# Designing a minibinder against a DUF2947 family protein

A tryptophan, with its broad aromatic ring, sits on a strand in the binding site of our target, a DUF2947 family protein from Flavobacteriaceae. The binder has 91 residues. Every structure and binding verdict here comes from computation, not experiment.

Target sequence: MKIEIDEKEIISLSRFELGWRFNEINMSEQDLSQLFPLNENESKKIYKIIQFYENGLNINEKYIETNWFRASSETEEKIRSFRKVLENNLSQYNEDLIISWHRKTSLKTSKDIFIKYWTAFLYSASDDVTIISVNLNWVLIYHHTEVANLWIKK

Starting binder: RRRRRRRRFDDDFGEDFDEAFRELMASAADRNGEVSPAEARKIKSDLVEAFRGLASGDLSVDEVLEALSDYSGGRRRRLRRHLERFLARRR

Predicted starting complex, target first:
């Protein structure tokens, strides 16, 4: 099973609710071109897929819980630390991912872009985010208390 | 089968429990960088017992906070808020 995005439902970064976040960091034009924000209609479809797999603190029975990780952006050292956690734990997957902030707001990008710029996607104090790989191999849950929990497909 | 029995039996304390648990996970991860599934299950079990004690009236909020003090770290105030909200909703 694979999440497929209708290309017509992709909107420009300038029309994306959270597009301003990517202006606050230095991203090359090449890296920016890897961001594919989704309109509200497609975001609702993604959210329904996520609701099917997510129930409170648990993910669907097809997934195994792995570690809980500190996902702090307080210092450059902590930013690099979580980036390394992502690299180490996601290294075996060669697939895009979808980031869902809430029912109407989601974005598709590559694993490498997410890992490189993770602090733009995951804001402390404001964001409770579900990230799902397009081939449904893993789910990463980020909570505004700056903790993340990775679930992998059995 | 065991998974469904554990979920039904275990812990329908709602969002206040989930939020408290995530505070404890963040605190534990602060100390160690990460928390294994086994450690997470232990902390969850202790939190279940604490919420049962609150629900039954056997434990006060202060007693729960002290019992969980090794886990809470700098998040004690947030944990207290979740516990107090849990009790307020039961009234």
């Amino acid at each position: 099973m694979k999440i497929e995005i209708d290309e017509k439902e992709i909107i420009s970064l300038s029309r994306f609710e959270l597009g301003w976040r990517f202006n606050e960091i230095n991203m090359s034009e090449q890296d920016l071109s890897q961001l594919f924000p989704l309109n509200e209609n497609e975001s609702k479809k993604i959210y329904k897929i996520i609701q099917f797999y997510e129930n409170g603190l648990n993910i669907n029975e097809k997934y195994i819980e792995t570690n809980w990780f500190r996902a702090s952006s307080e210092t450059e050292e902590k930013i690099r630390s979580f980036r390394k956690v992502l690299e180490n734990n996601l290294s075996q997957y060669n697939e895009d991912l979808i980031i869902s902030w809430h029912r109407k707001t989601s974005l598709k990008t590559s694993k490498d872009i997410f890992i490189k710029y993770w602090t733009a996607f995951l804001y402390s104090a404001s964001d409770d985010v579900t990230i799902i790989s397009v081939n449904l191999n893993w789910v990463l849950i980020y909570h505004h208390t700056e903790v993340a929990n990775l679930w992998i497909k059995k | 089968r065991r998974r469904r029995r554990r979920r039904r039996f275990d812990d329908d304390f709602g969002e206040d429990f989930d939020e408290a648990f995530r505070e404890l996970m963040a605190s534990a991860a602060d100390r160690n960088g990460e928390v294994s599934p086994a450690e997470a299950r232990k902390i969850k079990s202790d939190l279940v017992e604490a919420f049962r004690g609150l629900a039954s009236g056997d434990l006060s909020v202060d007693e729960v906070l002290e019992a969980l003090s090794d886990y809470s770290g700098g998040r004690r105030r947030r944990l207290r808020r979740h516990l107090e909200r849990f009790l307020a909703r039961r009234r």

That tryptophan is W68. The binder's first helix lies against it and target L57, R70, H143 and T145, while the following loop makes backbone hydrogen bonds to W68 and R70.

Each design is compared with the parent, the best so far. Mutated residues always belong to the binder, and the residues they touch belong to the target.

## The first helix and the adjoining loop

Q: In the first helix, R22 rests on L57, W68 and H143, while loop residue G33 bonds to R70's backbone. Is R22Q+G33Q a predicted improvement?

A: No, it's on par, and the parent stays. In a shifted pose, Q22 leaves L57 and W68 but hydrogen-bonds to T145, possibly an even trade. Q33 keeps the backbone bond, which needs no particular side chain.

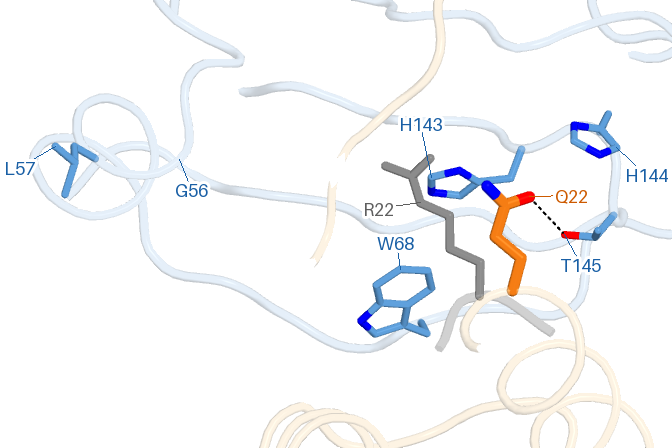
R22Q near target W68, H143 and T145, with the old side chain gray, the new one orange and target residues blue. Dashes in these pictures mark polar contacts in a single prediction; the text counts only contacts that most of the models share.

Q: M25 lies on W68, D30 forms a salt bridge with R70, and second-helix A40 and K44 graze W68 and L57, respectively. Where is M25R+D30Q+A40E+K44E predicted to land?

A: Far below the parent, with no reliable pose. Placing charges at 25 and 40, beside the tryptophan ring, may be costly, though no mutation is isolated.

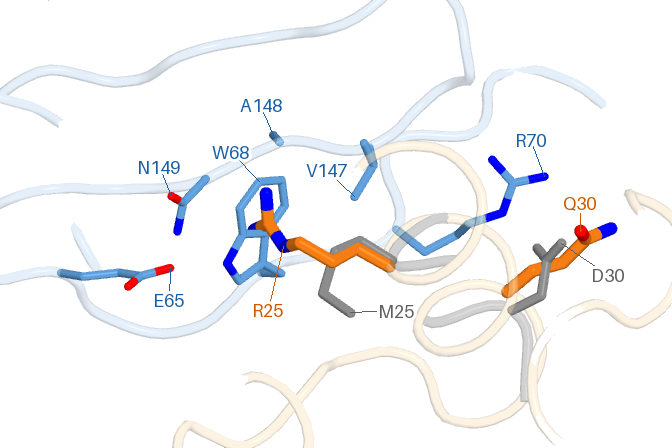
D30Q and M25R near target W68 and R70.

Q: S36 brushes N67, and P37, at the start of the second helix, sits against T66 and N67. What happens to predicted binding with S36T+P37D?

A: It drops sharply, and no convincing complex forms. Aspartate may be a poor substitute for proline's rigid, nonpolar ring, although S36T could share the blame.

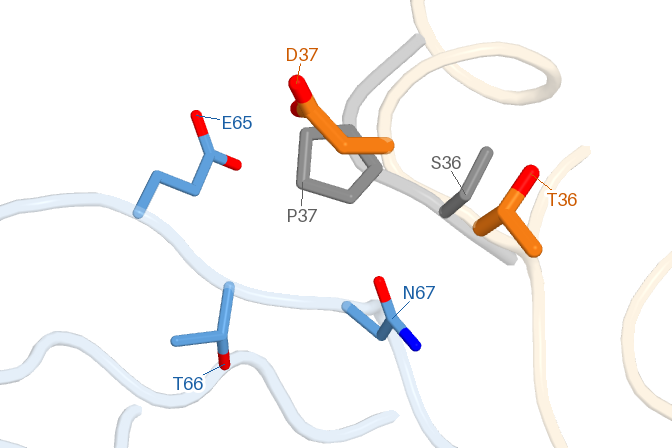
P37D and S36T near target E65, T66 and N67.

## The N-terminal tail and the first helix

Q: Tail residue R5 and fourth-helix A88 make no steady contact, while D30 pairs with R70. Would R5F+D30E+A88R be expected to bind less well than the parent?

A: No, better, and it becomes the parent. The pose shifts, F5 skims Q51 and E54, E30 keeps the salt bridge, and R88 makes no lasting contact. These small differences don't explain the gain.

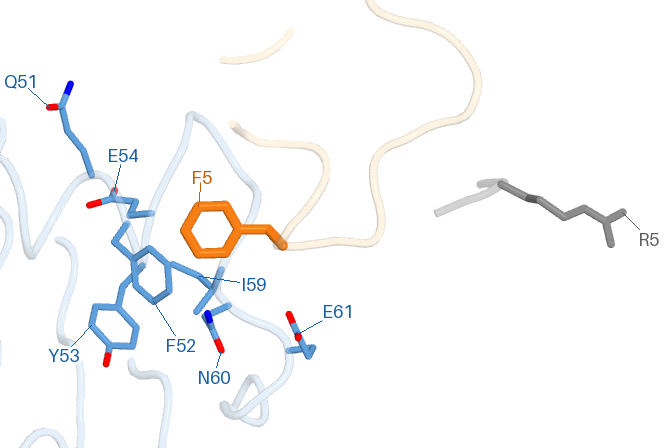
R5F near target Q51 and E54.

Q: R2 has no steady partner, and E30 pairs with R70. Does R2P+E30K improve on the parent in the model?

A: No, they are level, so the parent stays. The pose shifts, and K30 lies against R70 despite their like charges. The salt bridge therefore seems dispensable.

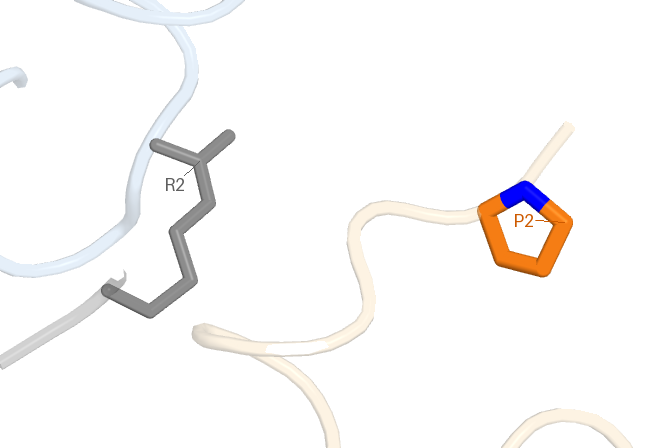
R2P, with no target residue close enough to draw.

Q: F21 contacts L57 and W68, A29 touches R70, G33 bonds to R70's backbone, and K44 grazes L57. Where is F21L+A29Y+G33W+K44L predicted to fall?

A: Far below the parent, without a dependable pose. Large rings at 29 and 33 may crowd the target strand, and leucine at 21 may cover W68 less well.

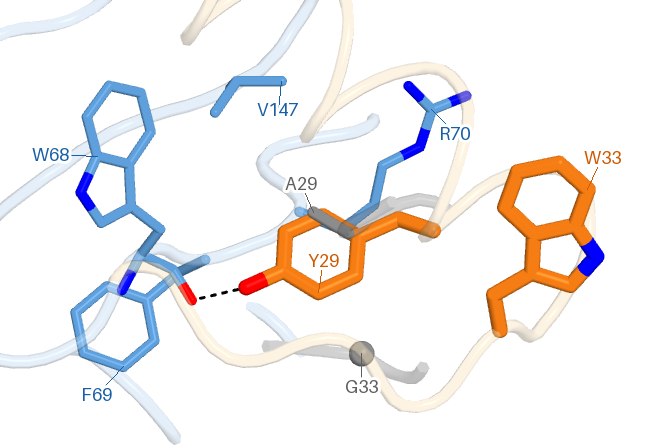
A29Y and G33W near target W68, F69 and R70.

Q: D18 touches L57, and R22 touches L57 and H143. How does predicted binding respond to D18V+R22P?

A: It falls steeply, leaving the pose uncertain. Proline lacks the backbone hydrogen that a helix needs, so it probably distorts this one, though D18V is not tested alone.

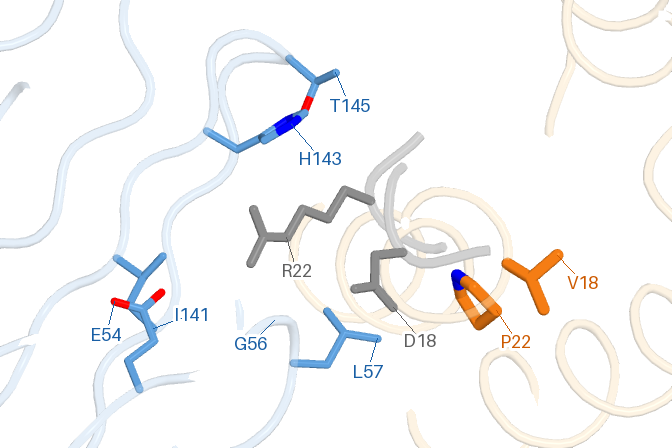
R22P and D18V near target L57 and H143.

Q: F5 skims Q51 and E54, R7 and F9 have no steady contacts, and A29 touches R70. Is F5M+R7Q+F9W+A29V expected to bind more weakly?

A: No, more strongly, and it is the new parent. V29 reaches W68, F69, R70 and V147, while the mutated tail residues make no stable contact. Binder E30 loses its salt bridge, and binder E19 is no longer close to the like charge of target D128. Fuller packing at 29 may help, but it is not isolated.

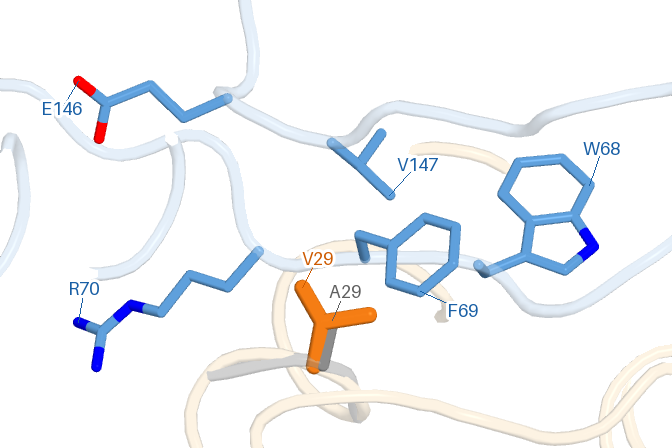
A29V near target W68, F69, R70 and V147.

## Around the tryptophan's strand

Q: R1 and M5 have no steady partners, M25 lies on W68, and loop residue E34 hydrogen-bonds to N67 and touches F69. Is R1E+M5R+M25S+E34D a predicted step forward?

A: No, it's a large step backward, with no trustworthy pose. Serine may leave W68 partly uncovered, and the shorter aspartate may miss N67.

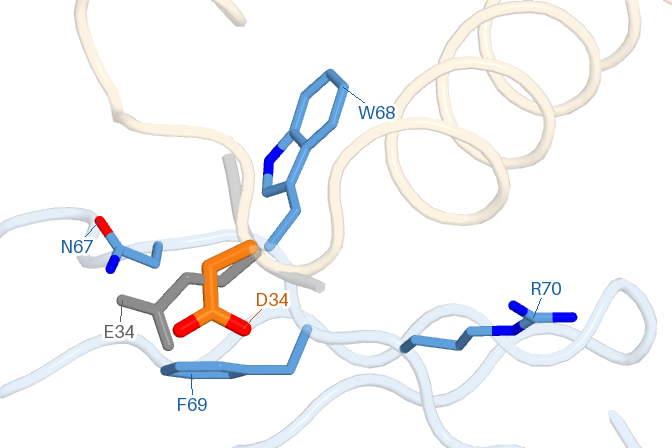
E34D near target N67 and F69.

Q: R4 brushes N55, E19 brushes H143 and H144, and A40 sits against W68. Where does the model place R4K+E19Q+A40L?

A: Far below the parent, with no credible pose. The first two mutations are mild, so suspicion falls on leucine, which may not fit beside W68.

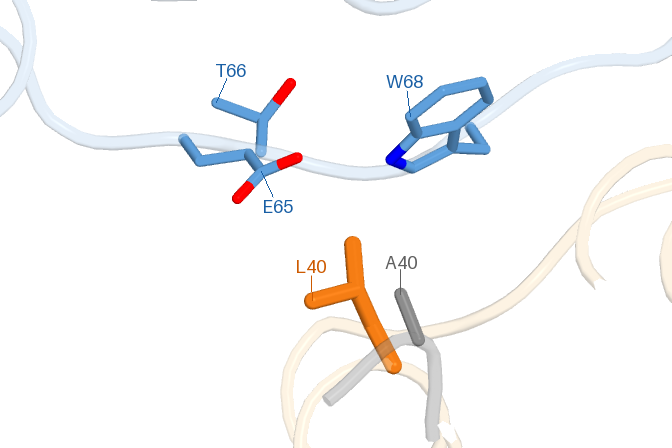
A40L near target E65, T66 and W68.

## The tail and the central interface

Q: Q7 makes no steady contact, and R22 touches H143. What does Q7F+R22F do to predicted binding?

A: It increases, and this design becomes the parent. The pose shifts, F7 settles against E54, I59, I141 and W151, and F22 spans W68 and H143. Binder R8 gains a backbone bond to target E54, and binder W9 now meets target W68 and W151. Burying more nonpolar surface probably helps, though neither phenylalanine can take sole credit.

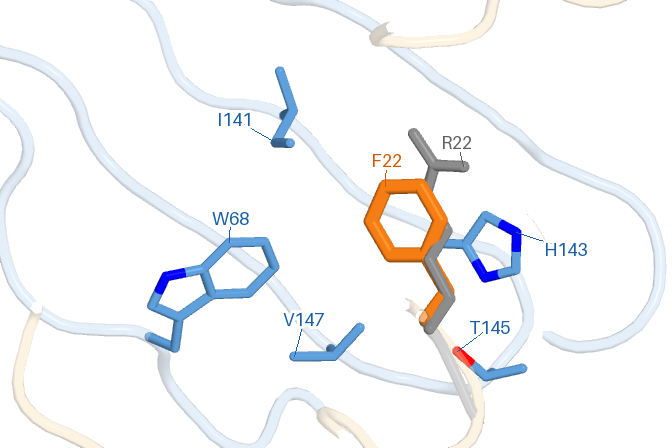
R22F near target W68 and H143.

Q: M5 contacts Y47 and E54, and W9 contacts W68 and W151. E34 touches N67 and F69, and V35 bonds to W68's backbone. Would M5F+W9F+E34T+V35G be expected to bind less well?

A: No, about as well, and the parent is kept. F5 moves to I141 and H143, F9 retains W68, and T34 retains F69. Even glycine preserves the bond at 35, suggesting that the backbone matters most there.

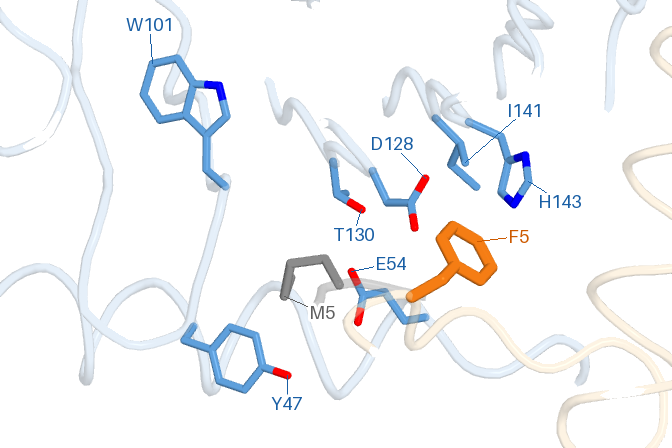
M5F near target Y47, E54, I141 and H143.

Q: R3 grazes Y47 and H102, F22 spans W68 and H143, E30 touches R70, and A40 touches W68. Is R3N+F22M+E30F+A40S a computed improvement?

A: No, it's a tie, and the parent stands. N3 makes only glancing contacts, M22 keeps both partners, and F30 touches R70 and E146. S40 hydrogen-bonds to E65 and W68. Methionine apparently covers enough surface at 22, and serine seems small enough for 40.

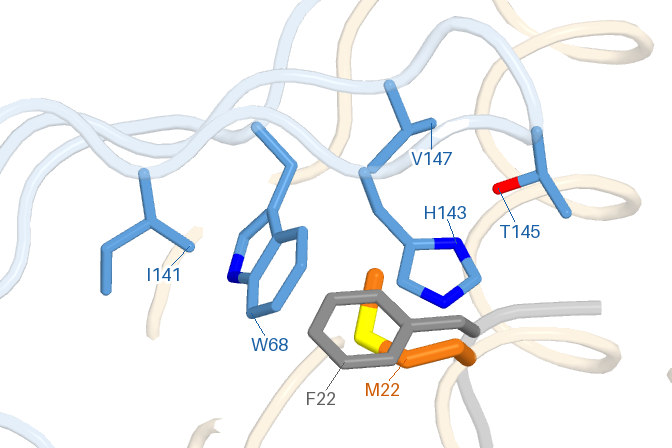
F22M near target W68 and H143.

Q: R2 forms a salt bridge with E17, and F7 contacts E54, I59, I141 and W151. V29 meets W68, F69, R70 and V147, and P37 lies along E65, T66 and N67. Where is R2M+F7Y+V29L+P37Y predicted to land?

A: Far below the parent, with no reliable pose. The salt bridge is removed and three packed side chains grow, so crowding is plausible, but the cause is unresolved.

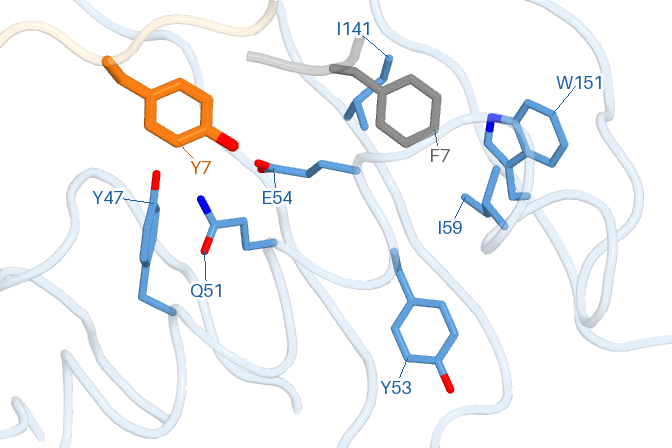
F7Y near target E54, I59, I141 and W151.

Q: F7, P37 and A40 have the contacts just described, and A26 touches T145. What happens to predicted binding with F7I+A26L+P37L+A40P?

A: It plunges, and the model finds no convincing placement. Isoleucine may fit the patch at 7 poorly, leucines may crowd 26 and 37, and proline may disturb the second helix.

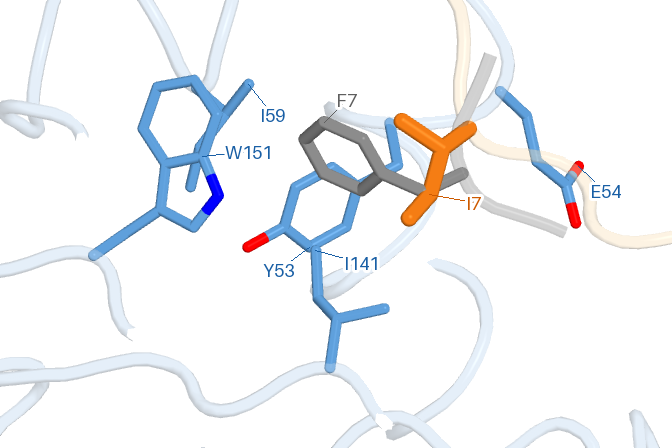
F7I near target I59, I141 and W151.

Q: V29 contacts W68, F69, R70 and V147, and E30 rests on R70. Would V29A+E30Q be expected to bind more weakly?

A: No, about equally, so the parent remains. A29 keeps only R70, and Q30's backbone hydrogen-bonds to that arginine. Binder A26 gains target V147 and binder R6 bonds to target S100, perhaps compensating. Valine is evidently not essential here.

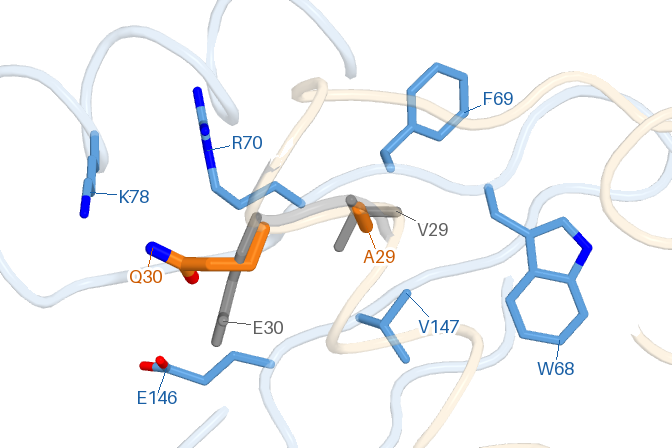
V29A and E30Q near target W68, R70 and V147.

## What the target wants

The best design comes from Q7F+R22F and is predicted to bind far better than the start, with a confidently modelled interface. Altogether it carries R5M+R7F+F9W+R22F+A29V+D30E+A88R.

Final binder: RRRRMRFRWDDDFGEDFDEAFFELMASAVERNGEVSPAEARKIKSDLVEAFRGLASGDLSVDEVLEALSDYSGGRRRRLRRHLERFLRRRR

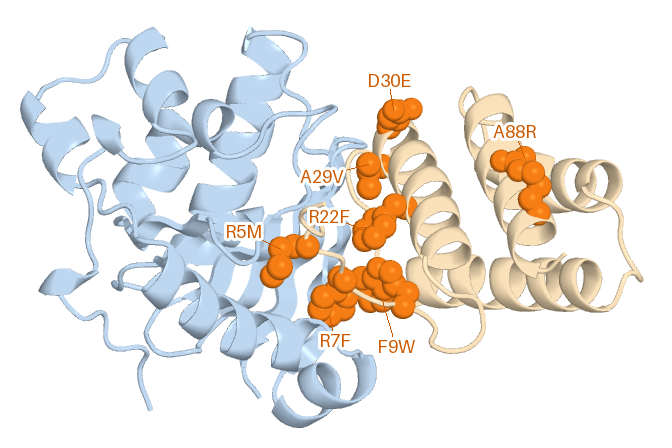
The final complex, with the target pale blue, the binder pale orange and side chains that differ from the start as orange spheres.

The predictions favor nonpolar cover for target W68: an aromatic at binder position 9, phenylalanine at 21, phenylalanine or methionine at 22, and methionine at 25. They also favor phenylalanine at 7, against target I59, I141 and W151.

Small side chains suit binder positions 29 (alanine or valine) and 40 (alanine or serine), with proline at 37. Positions 33 and 35 supply backbone bonds to target R70 and W68 and allow some side-chain variation. Position 30 is permissive and appears not to need a salt bridge.

The predictions argue against proline inside the helices, anything larger than valine at 29 or serine at 40, polar residues at 25, and replacing F7 or P37. Each of these warnings comes from combined mutations, so the individual blame remains an inference.